Mutating a minibinder against adenylylsulfate kinase

The target is adenylylsulfate kinase: MIVVICGPPGAGKTSIATRLRQALVLEYPTHTISLFHSDDYSRRTYERLYEEVRETGCDEIAIVDGTFYRRRWQTRFRSLSDVRVRFVYVTASLETCLARNRARAEADRIDEQGVHVVYREFSEPAADVRIDTDECSVSEAVERVVAAVRTWM

The starting binder is: MNLTPEERRKIRQMLRFLHQQPPAAAEMTEEDLARYLLNSGASSLDEGFEKLVRILEDIDDAAQ

Folding the sequences together gives this model.
Amino acid sequence: MIVVICGPPGAGKTSIATRLRQALVLEYPTHTISLFHSDDYSRRTYERLYEEVRETGCDEIAIVDGTFYRRRWQTRFRSLSDVRVRFVYVTASLETCLARNRARAEADRIDEQGVHVVYREFSEPAADVRIDTDECSVSEAVERVVAAVRTWM
Amino acid sequence: MNLTPEERRKIRQMLRFLHQQPPAAAEMTEEDLARYLLNSGASSLDEGFEKLVRILEDIDDAAQ
Repeated sequence: MIVVICGPPGAGKTSIATRLRQALVLEYPTHTISLFHSDDYSRRTYERLYEEVRETGCDEIAIVDGTFYRRRWQTRFRSLSDVRVRFVYVTASLETCLARNRARAEADRIDEQGVHVVYREFSEPAADVRIDTDECSVSEAVERVVAAVRTWM
Repeated sequence: MNLTPEERRKIRQMLRFLHQQPPAAAEMTEEDLARYLLNSGASSLDEGFEKLVRILEDIDDAAQ
């Protein structure tokens, strides 16, 4: 199974994805639980993410953390035929996303115009789960995603 | 190129965003971006960047 954690920069995706991996390792001890962050790739990010997960097997759960704001990449991951793909959409207000991006270490911070571009151009995906981190904690978000994973397994 | 340290930092952050994009931006260097932005005719670095992102997105969409 592939679980895509998508949404604007600064929405809380990485925090949710990291804690989700920890929770799923405990819940599914016979599965291999892997986590891939778009921020770990400096170039050809979504092509590399796709290659990492396209052969995910039935005894594996791959968590992919990235914006996926371009419909092309949402569609390409959904068209994988031999693996189940689920989308978790993580969002917050633009003000919250900007504030969280400013709070990042400089090496991890993106330019604020990039946050505006993603937020303006993002077509909300047809997501299996929607999380708003202005309305719930990361812990509550992880509990909801774990509950959803139980129904998808 | 006559850029302040703050402008260079901003351009590096802009480049980080672009490198996550489709292949059209994959080979862009910090110098390439700086040259584009200064020569774009835009009223600000932000306006020039926004125009560039739209061009790259159109190129990527056409490559489908």

All structures and effects on binding described here are computed, and none has been tested at the bench.

(1) Pro22→Thr, in the loop after the binder's first helix, is predicted to be strongly beneficial. The starting design cannot be placed reliably on the target, whereas this mutant can, although Thr22 only grazes target Arg70. So light a contact does not explain the gain. Removing the proline ring may instead let the loop adopt a shape that positions its neighbors better. This mutant becomes the template for further mutation.

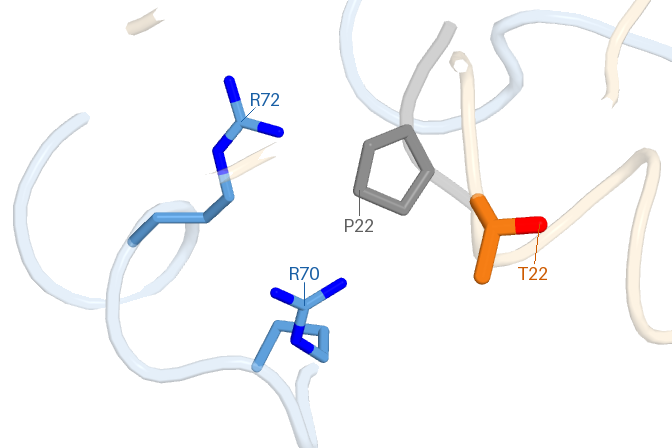
Pro22→Thr near target Arg70 and Arg72, with the old side chain in gray, the new one in orange and target residues in blue. The close-ups each come from a single predicted structure, whose polar contacts are dashed; a bond that most other predictions lack is treated as absent in the text.

(2) Met14→Lys, in helix 1, is predicted to be beneficial. The methionine rests against target Asp111, and the lysine keeps that contact while adding a salt bridge. A long side chain ending in a positive charge is a natural partner for a carboxylate. That apparently outweighs the losses nearby, where binder Lys10 gives up its own bridge to Asp111 and binder Arg9 leaves target Glu106. Lys14 joins Thr22 in the template.

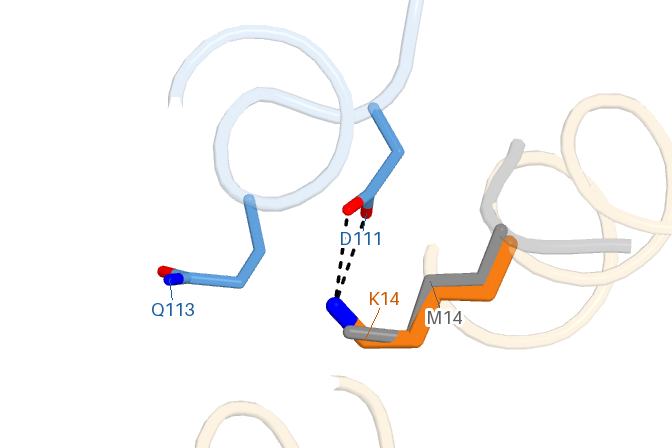
Met14→Lys with target Asp111 and Gln113.

(3) For Pro23→Asp, the predicted effect is neutral. The loop proline only brushes target Arg72, while the aspartate forms a salt bridge with it, and binder Glu57 gains a bridge to target Arg70. Meanwhile, binder Gln20 trades its hydrogen bond to the backbone of target Ser38 for contacts with target Ser42 and Thr45. The new charge pairs may only repay the cost of shedding their water. The template is unchanged.

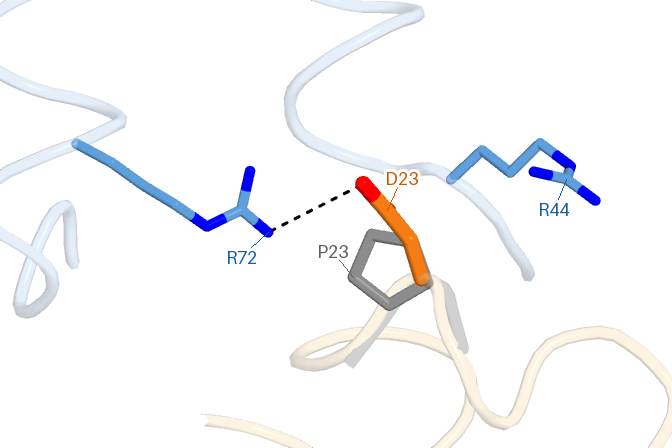
Pro23→Asp with target Arg44 and Arg72.

(4) Phe17→Leu + Gln21→Val + Asp46→Glu is predicted to be strongly deleterious. The binder no longer has a well-defined position on the target. In the template, Phe17 of helix 1 lies against target Tyr69, Gly114 and Val118, Gln21 also leans on that tyrosine, and Asp46 of helix 3 meets target Gln113. Smaller side chains on helix 1 may leave this largely nonpolar patch poorly covered, but the three effects cannot be separated here. None of the mutations is kept.

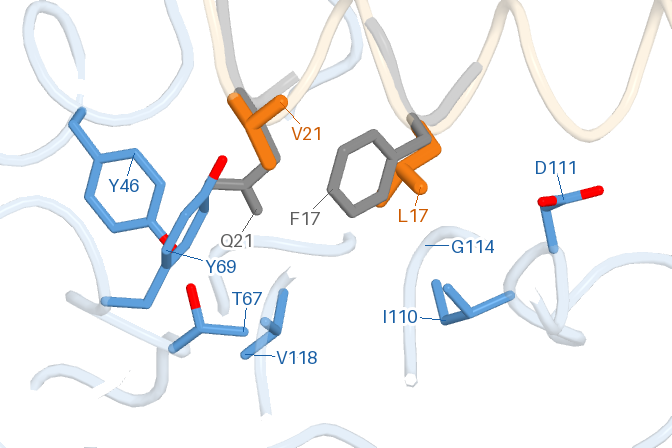
Phe17→Leu + Gln21→Val laid onto the template's pose, with target residues including Tyr69, Gly114 and Val118.

(5) With Gln13→Asn + Ala26→Trp + Asp60→Asn, the prediction is strongly deleterious, and no reliable docking remains. In the template, Gln13 of helix 1 contacts target Asp111, and Asp60 of helix 3 just reaches target Arg70 and Arg72. Ala26, in the loop, makes a backbone hydrogen bond to target Arg43 and sits against target Arg44. Tryptophan may be too bulky for so close an approach, though either asparagine could also contribute. The set is discarded.

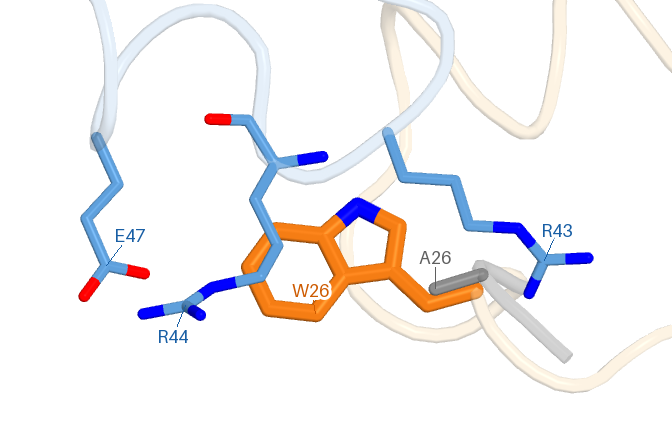
Ala26→Trp with target Arg43, Arg44 and Glu47.

(6) Glu50→Asp, in helix 3, comes out neutral in the prediction. Both acids lie against target Gln113, hydrogen-bond to it and form a salt bridge with target Arg120. Elsewhere, binder Phe17 picks up a contact with target Val117. The site seems to accept a carboxylate on either length of side chain, and the template retains Glu50.

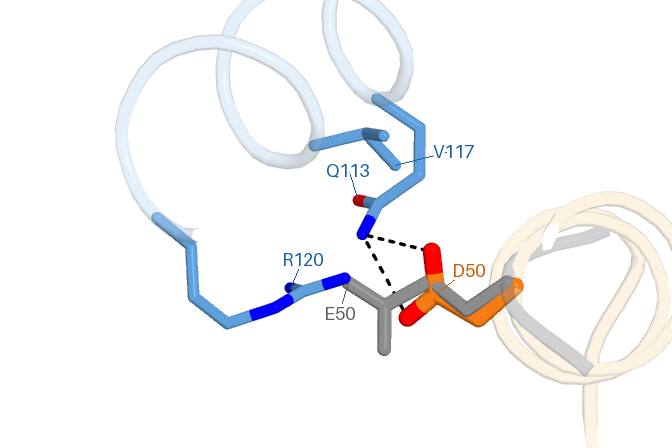
Glu50→Asp with target Gln113, Val117 and Arg120.

(7) Ile59→Lys is predicted to make no appreciable difference. Although position 59 belongs to helix 3, neither side chain makes a lasting contact with the target, which probably explains why so large a change in chemistry is tolerated. Binder Arg9 regains its contact with target Glu106, without evident benefit. Ile59 stays.

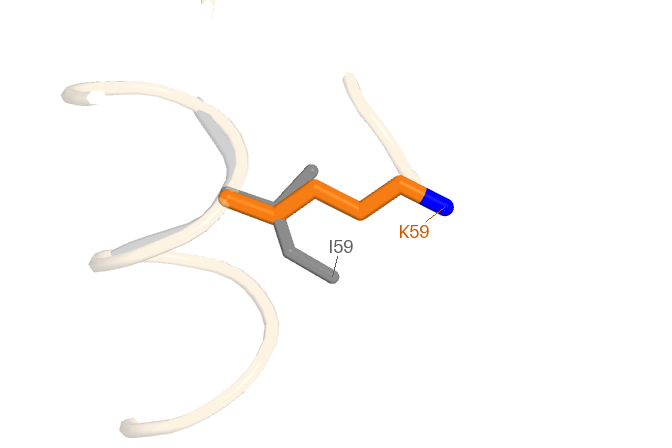
Ile59→Lys, with no target residue close enough to be drawn.

(8) Asp46→His is predicted to have a strongly deleterious effect. The aspartate touches target Gln113 and sits near the like charge of target Asp111. Histidine removes that apparent repulsion and adds a hydrogen bond to Gln113, so locally it looks attractive. However, binder Glu50 loses both its hydrogen bond and its packing with Gln113, and binder Gln20 loses its bond to target Ser38. The histidine may be engaging Gln113 at the expense of a better partner, and new packing elsewhere does not compensate. The template keeps Asp46.

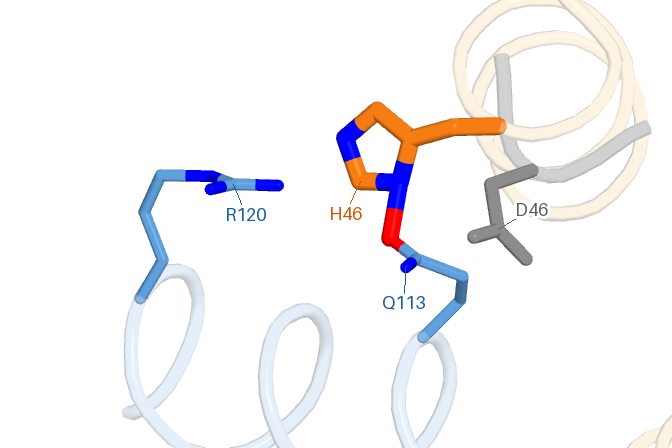
Asp46→His with target Gln113 and Arg120.

(9) The triple mutant Arg16→Ala + His19→Asn + Glu57→Arg is predicted to be strongly deleterious. In helix 1, alanine cannot replace the hydrogen bond from Arg16 to the backbone of target Arg109, while Asn19 still touches target Arg43. In helix 3, Arg57 turns a like-charge approach to target Glu121 into a salt bridge, but the hydrogen bonds that Glu57 makes with target Tyr69 and Arg70 disappear. The lost bonds plausibly matter more than the new bridge, though no single mutation can be blamed. All three are dropped.

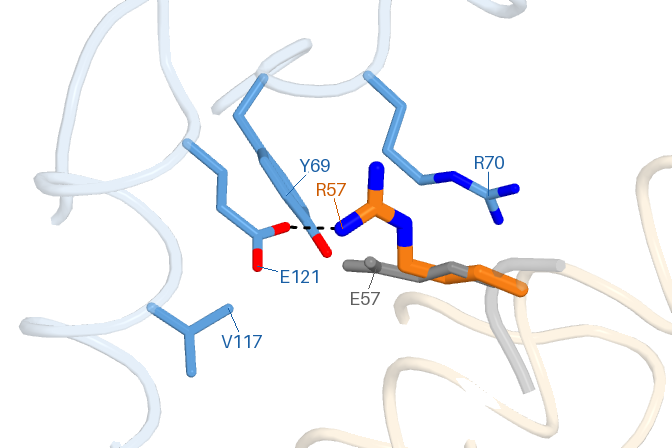
Glu57→Arg with target Tyr69, Arg70, Val117 and Glu121.

(10) Phe17→Met is strongly deleterious in the model. This change alone leaves the binder without a dependable binding mode. Methionine is hydrophobic but flexible, and presumably cannot cover target Tyr69, Gly114 and Val118 as a flat, rigid ring does. Glycine, having no side chain, leaves room on a helix surface for just such a ring. The result suggests that losing Phe17 also contributes to the outcome of mutant 4. The phenylalanine is retained.

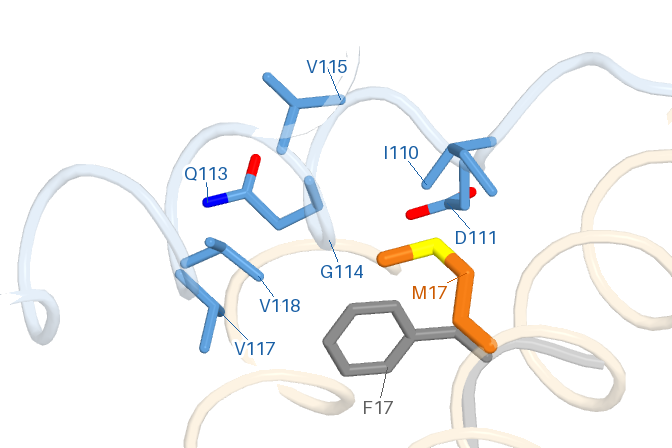
Phe17→Met laid onto the template's pose, with target residues including Gly114, Val117 and Val118.

(11) His19→Arg, in helix 1, is predicted to be neutral. The arginine still lies against target Arg43, now bringing like charges together, and its backbone hydrogen-bonds to that of target Arg44. Binder Glu27 gains a salt bridge to Arg43, and binder Phe17 and Gln20 pack more extensively. These gains and the repulsion may roughly cancel. His19 remains in the template.

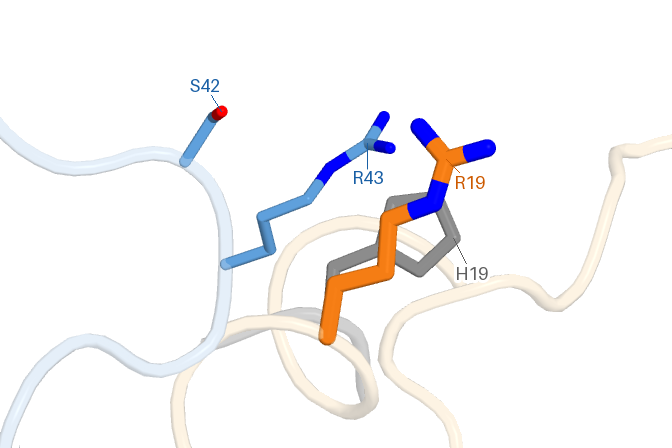
His19→Arg with target Ser42 and Arg43.

(12) For Asp46→Thr, the model predicts a strongly deleterious result. Like histidine, threonine hydrogen-bonds to target Gln113, and again binder Glu50 loses its hold on that residue. With two such different side chains behaving alike, bulk is an unlikely explanation. More probably, Asp46 supports the arrangement in which Glu50 meets Gln113, and a competing hydrogen-bond partner upsets it. The mutation is not carried forward.

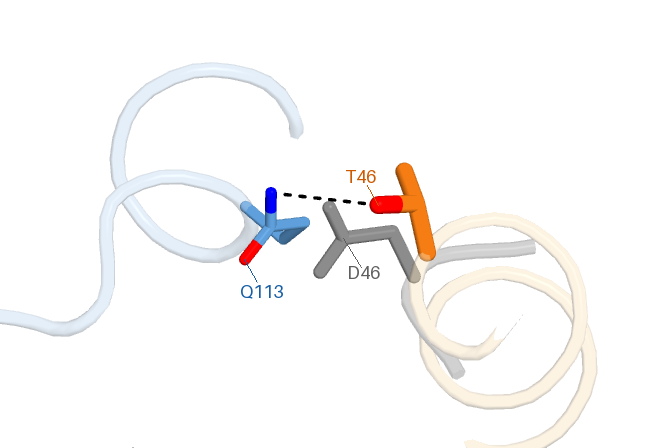
Asp46→Thr with target Gln113.

(13) Ala26→Asp is predicted to be deleterious. An acid beside target Arg43 and Arg44 might seem well placed, but no salt bridge forms. The loop keeps its backbone hydrogen bond to Arg43, while the residue's packing shifts from Arg44 to Arg43. Binder His19 gains a hydrogen bond to Arg43, and binder Gln20 exchanges its bond to target Ser38 for one to target Thr45. The cost is not obvious from these contacts, though a small side chain may simply fit better. Ala26 is kept.

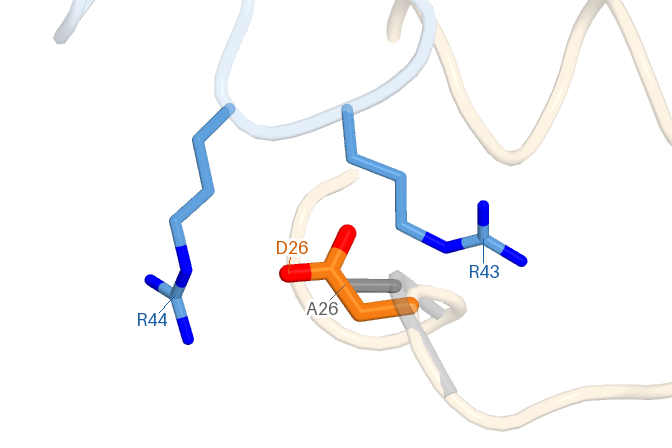
Ala26→Asp with target Arg43 and Arg44.

(14) Together, Gln13→Gly + Pro23→Asp + Glu50→Asp are predicted to be beneficial. Gly13 gives up most of the glutamine's contact with target Asp111, Asp23 bridges to target Arg72, and Asp50 preserves the interactions with target Gln113 and Arg120. Along binder helix 1, Phe17 reaches target Val117, His19 hydrogen-bonds to target Arg43, and Gln20 settles against target Ser42 while releasing target Ser38. Each aspartate is neutral alone and Gly13 is untested alone, so the gain could come from the glycine or from the combination. All three enter the template.

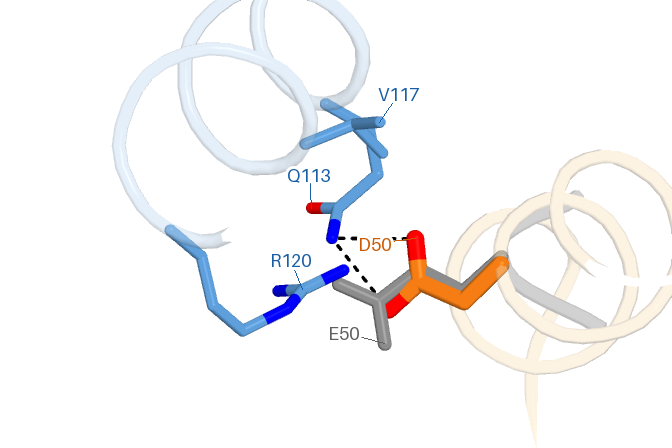
Glu50→Asp in the triple mutant, with target Gln113, Val117 and Arg120.

(15) Asp60→Trp, late in helix 3, is predicted to be strongly deleterious. In the current template, Asp60 forms a salt bridge with target Arg72. Tryptophan lies against the arginine but cannot balance its charge, and binder Gln64 loses its own contact with Arg72. This basic patch appears to prefer a compact acid to a large aromatic surface, so Asp60 stays.

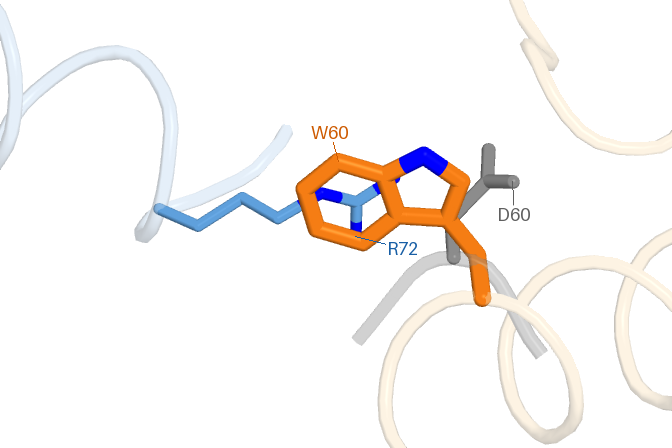
Asp60→Trp with target Arg72.

(16) Lys14→Asn + Asp50→Glu + Glu57→Gly has a strongly deleterious predicted effect. Asn14 loses the salt bridge to target Asp111, although binder Lys10 steps in to form one. Gly57 loses the hydrogen bond to target Tyr69 and most of the contact with target Arg70, and it may also loosen helix 3. Glu50 keeps the aspartate's interactions, and the two acids are interchangeable in mutant 6, so suspicion falls on position 14, position 57 or both. The template stands.

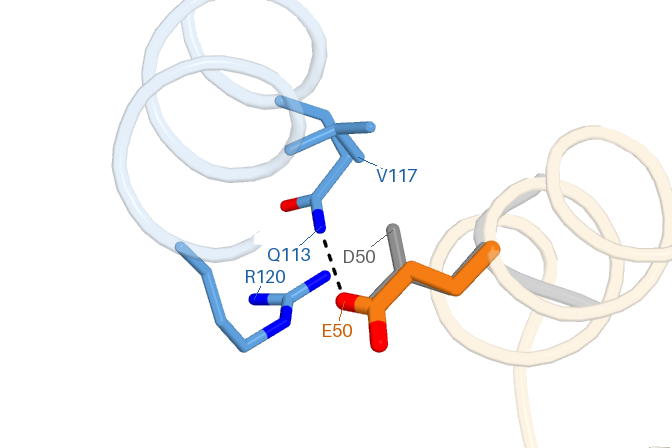
Asp50→Glu with target Gln113, Val117 and Arg120.

The best design overall is mutant 14, which carries Gln13→Gly + Met14→Lys + Pro22→Thr + Pro23→Asp + Glu50→Asp. It is predicted to be far better than the starting binder, and its interface is modeled with confidence.

Its sequence is: MNLTPEERRKIRGKLRFLHQQTDAAAEMTEEDLARYLLNSGASSLDEGFDKLVRILEDIDDAAQ

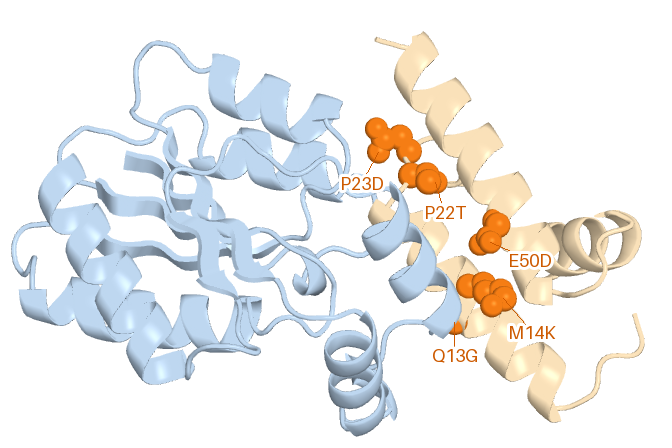
The whole final complex, with the target in pale blue, the binder in pale orange and the side chains that differ from the start as orange spheres.

The predictions favor a binder with an aromatic anchor surrounded by well-placed polar groups. On helix 1, Phe17 covers target Gly114, Val117 and Val118, and position 14 does better with a lysine that pairs with target Asp111. Binder Arg16, His19, Gln20 and Gln21 add hydrogen bonds and packing, though their individual worth is not established, and position 19 also accepts arginine. In the following loop, threonine is much preferred to proline at 22, and alanine to aspartate at 26.

Acidic side chains supply much of the rest. Binder Asp23, Asp60 and Asp61 meet the basic patch formed by target Arg70 and Arg72, and binder Glu57 hydrogen-bonds to target Tyr69. Either acid at position 50 engages target Gln113 and Arg120, apparently with support from binder Asp46. The models argue against replacing the Phe17 ring with a nonaromatic side chain, exchanging Asp60 for a bulky aromatic, or introducing a rival partner for target Gln113 at position 46. They also suggest caution in removing an acid merely because it sits near a like charge, since the hydrogen bonds around it may be worth more than the repulsion costs.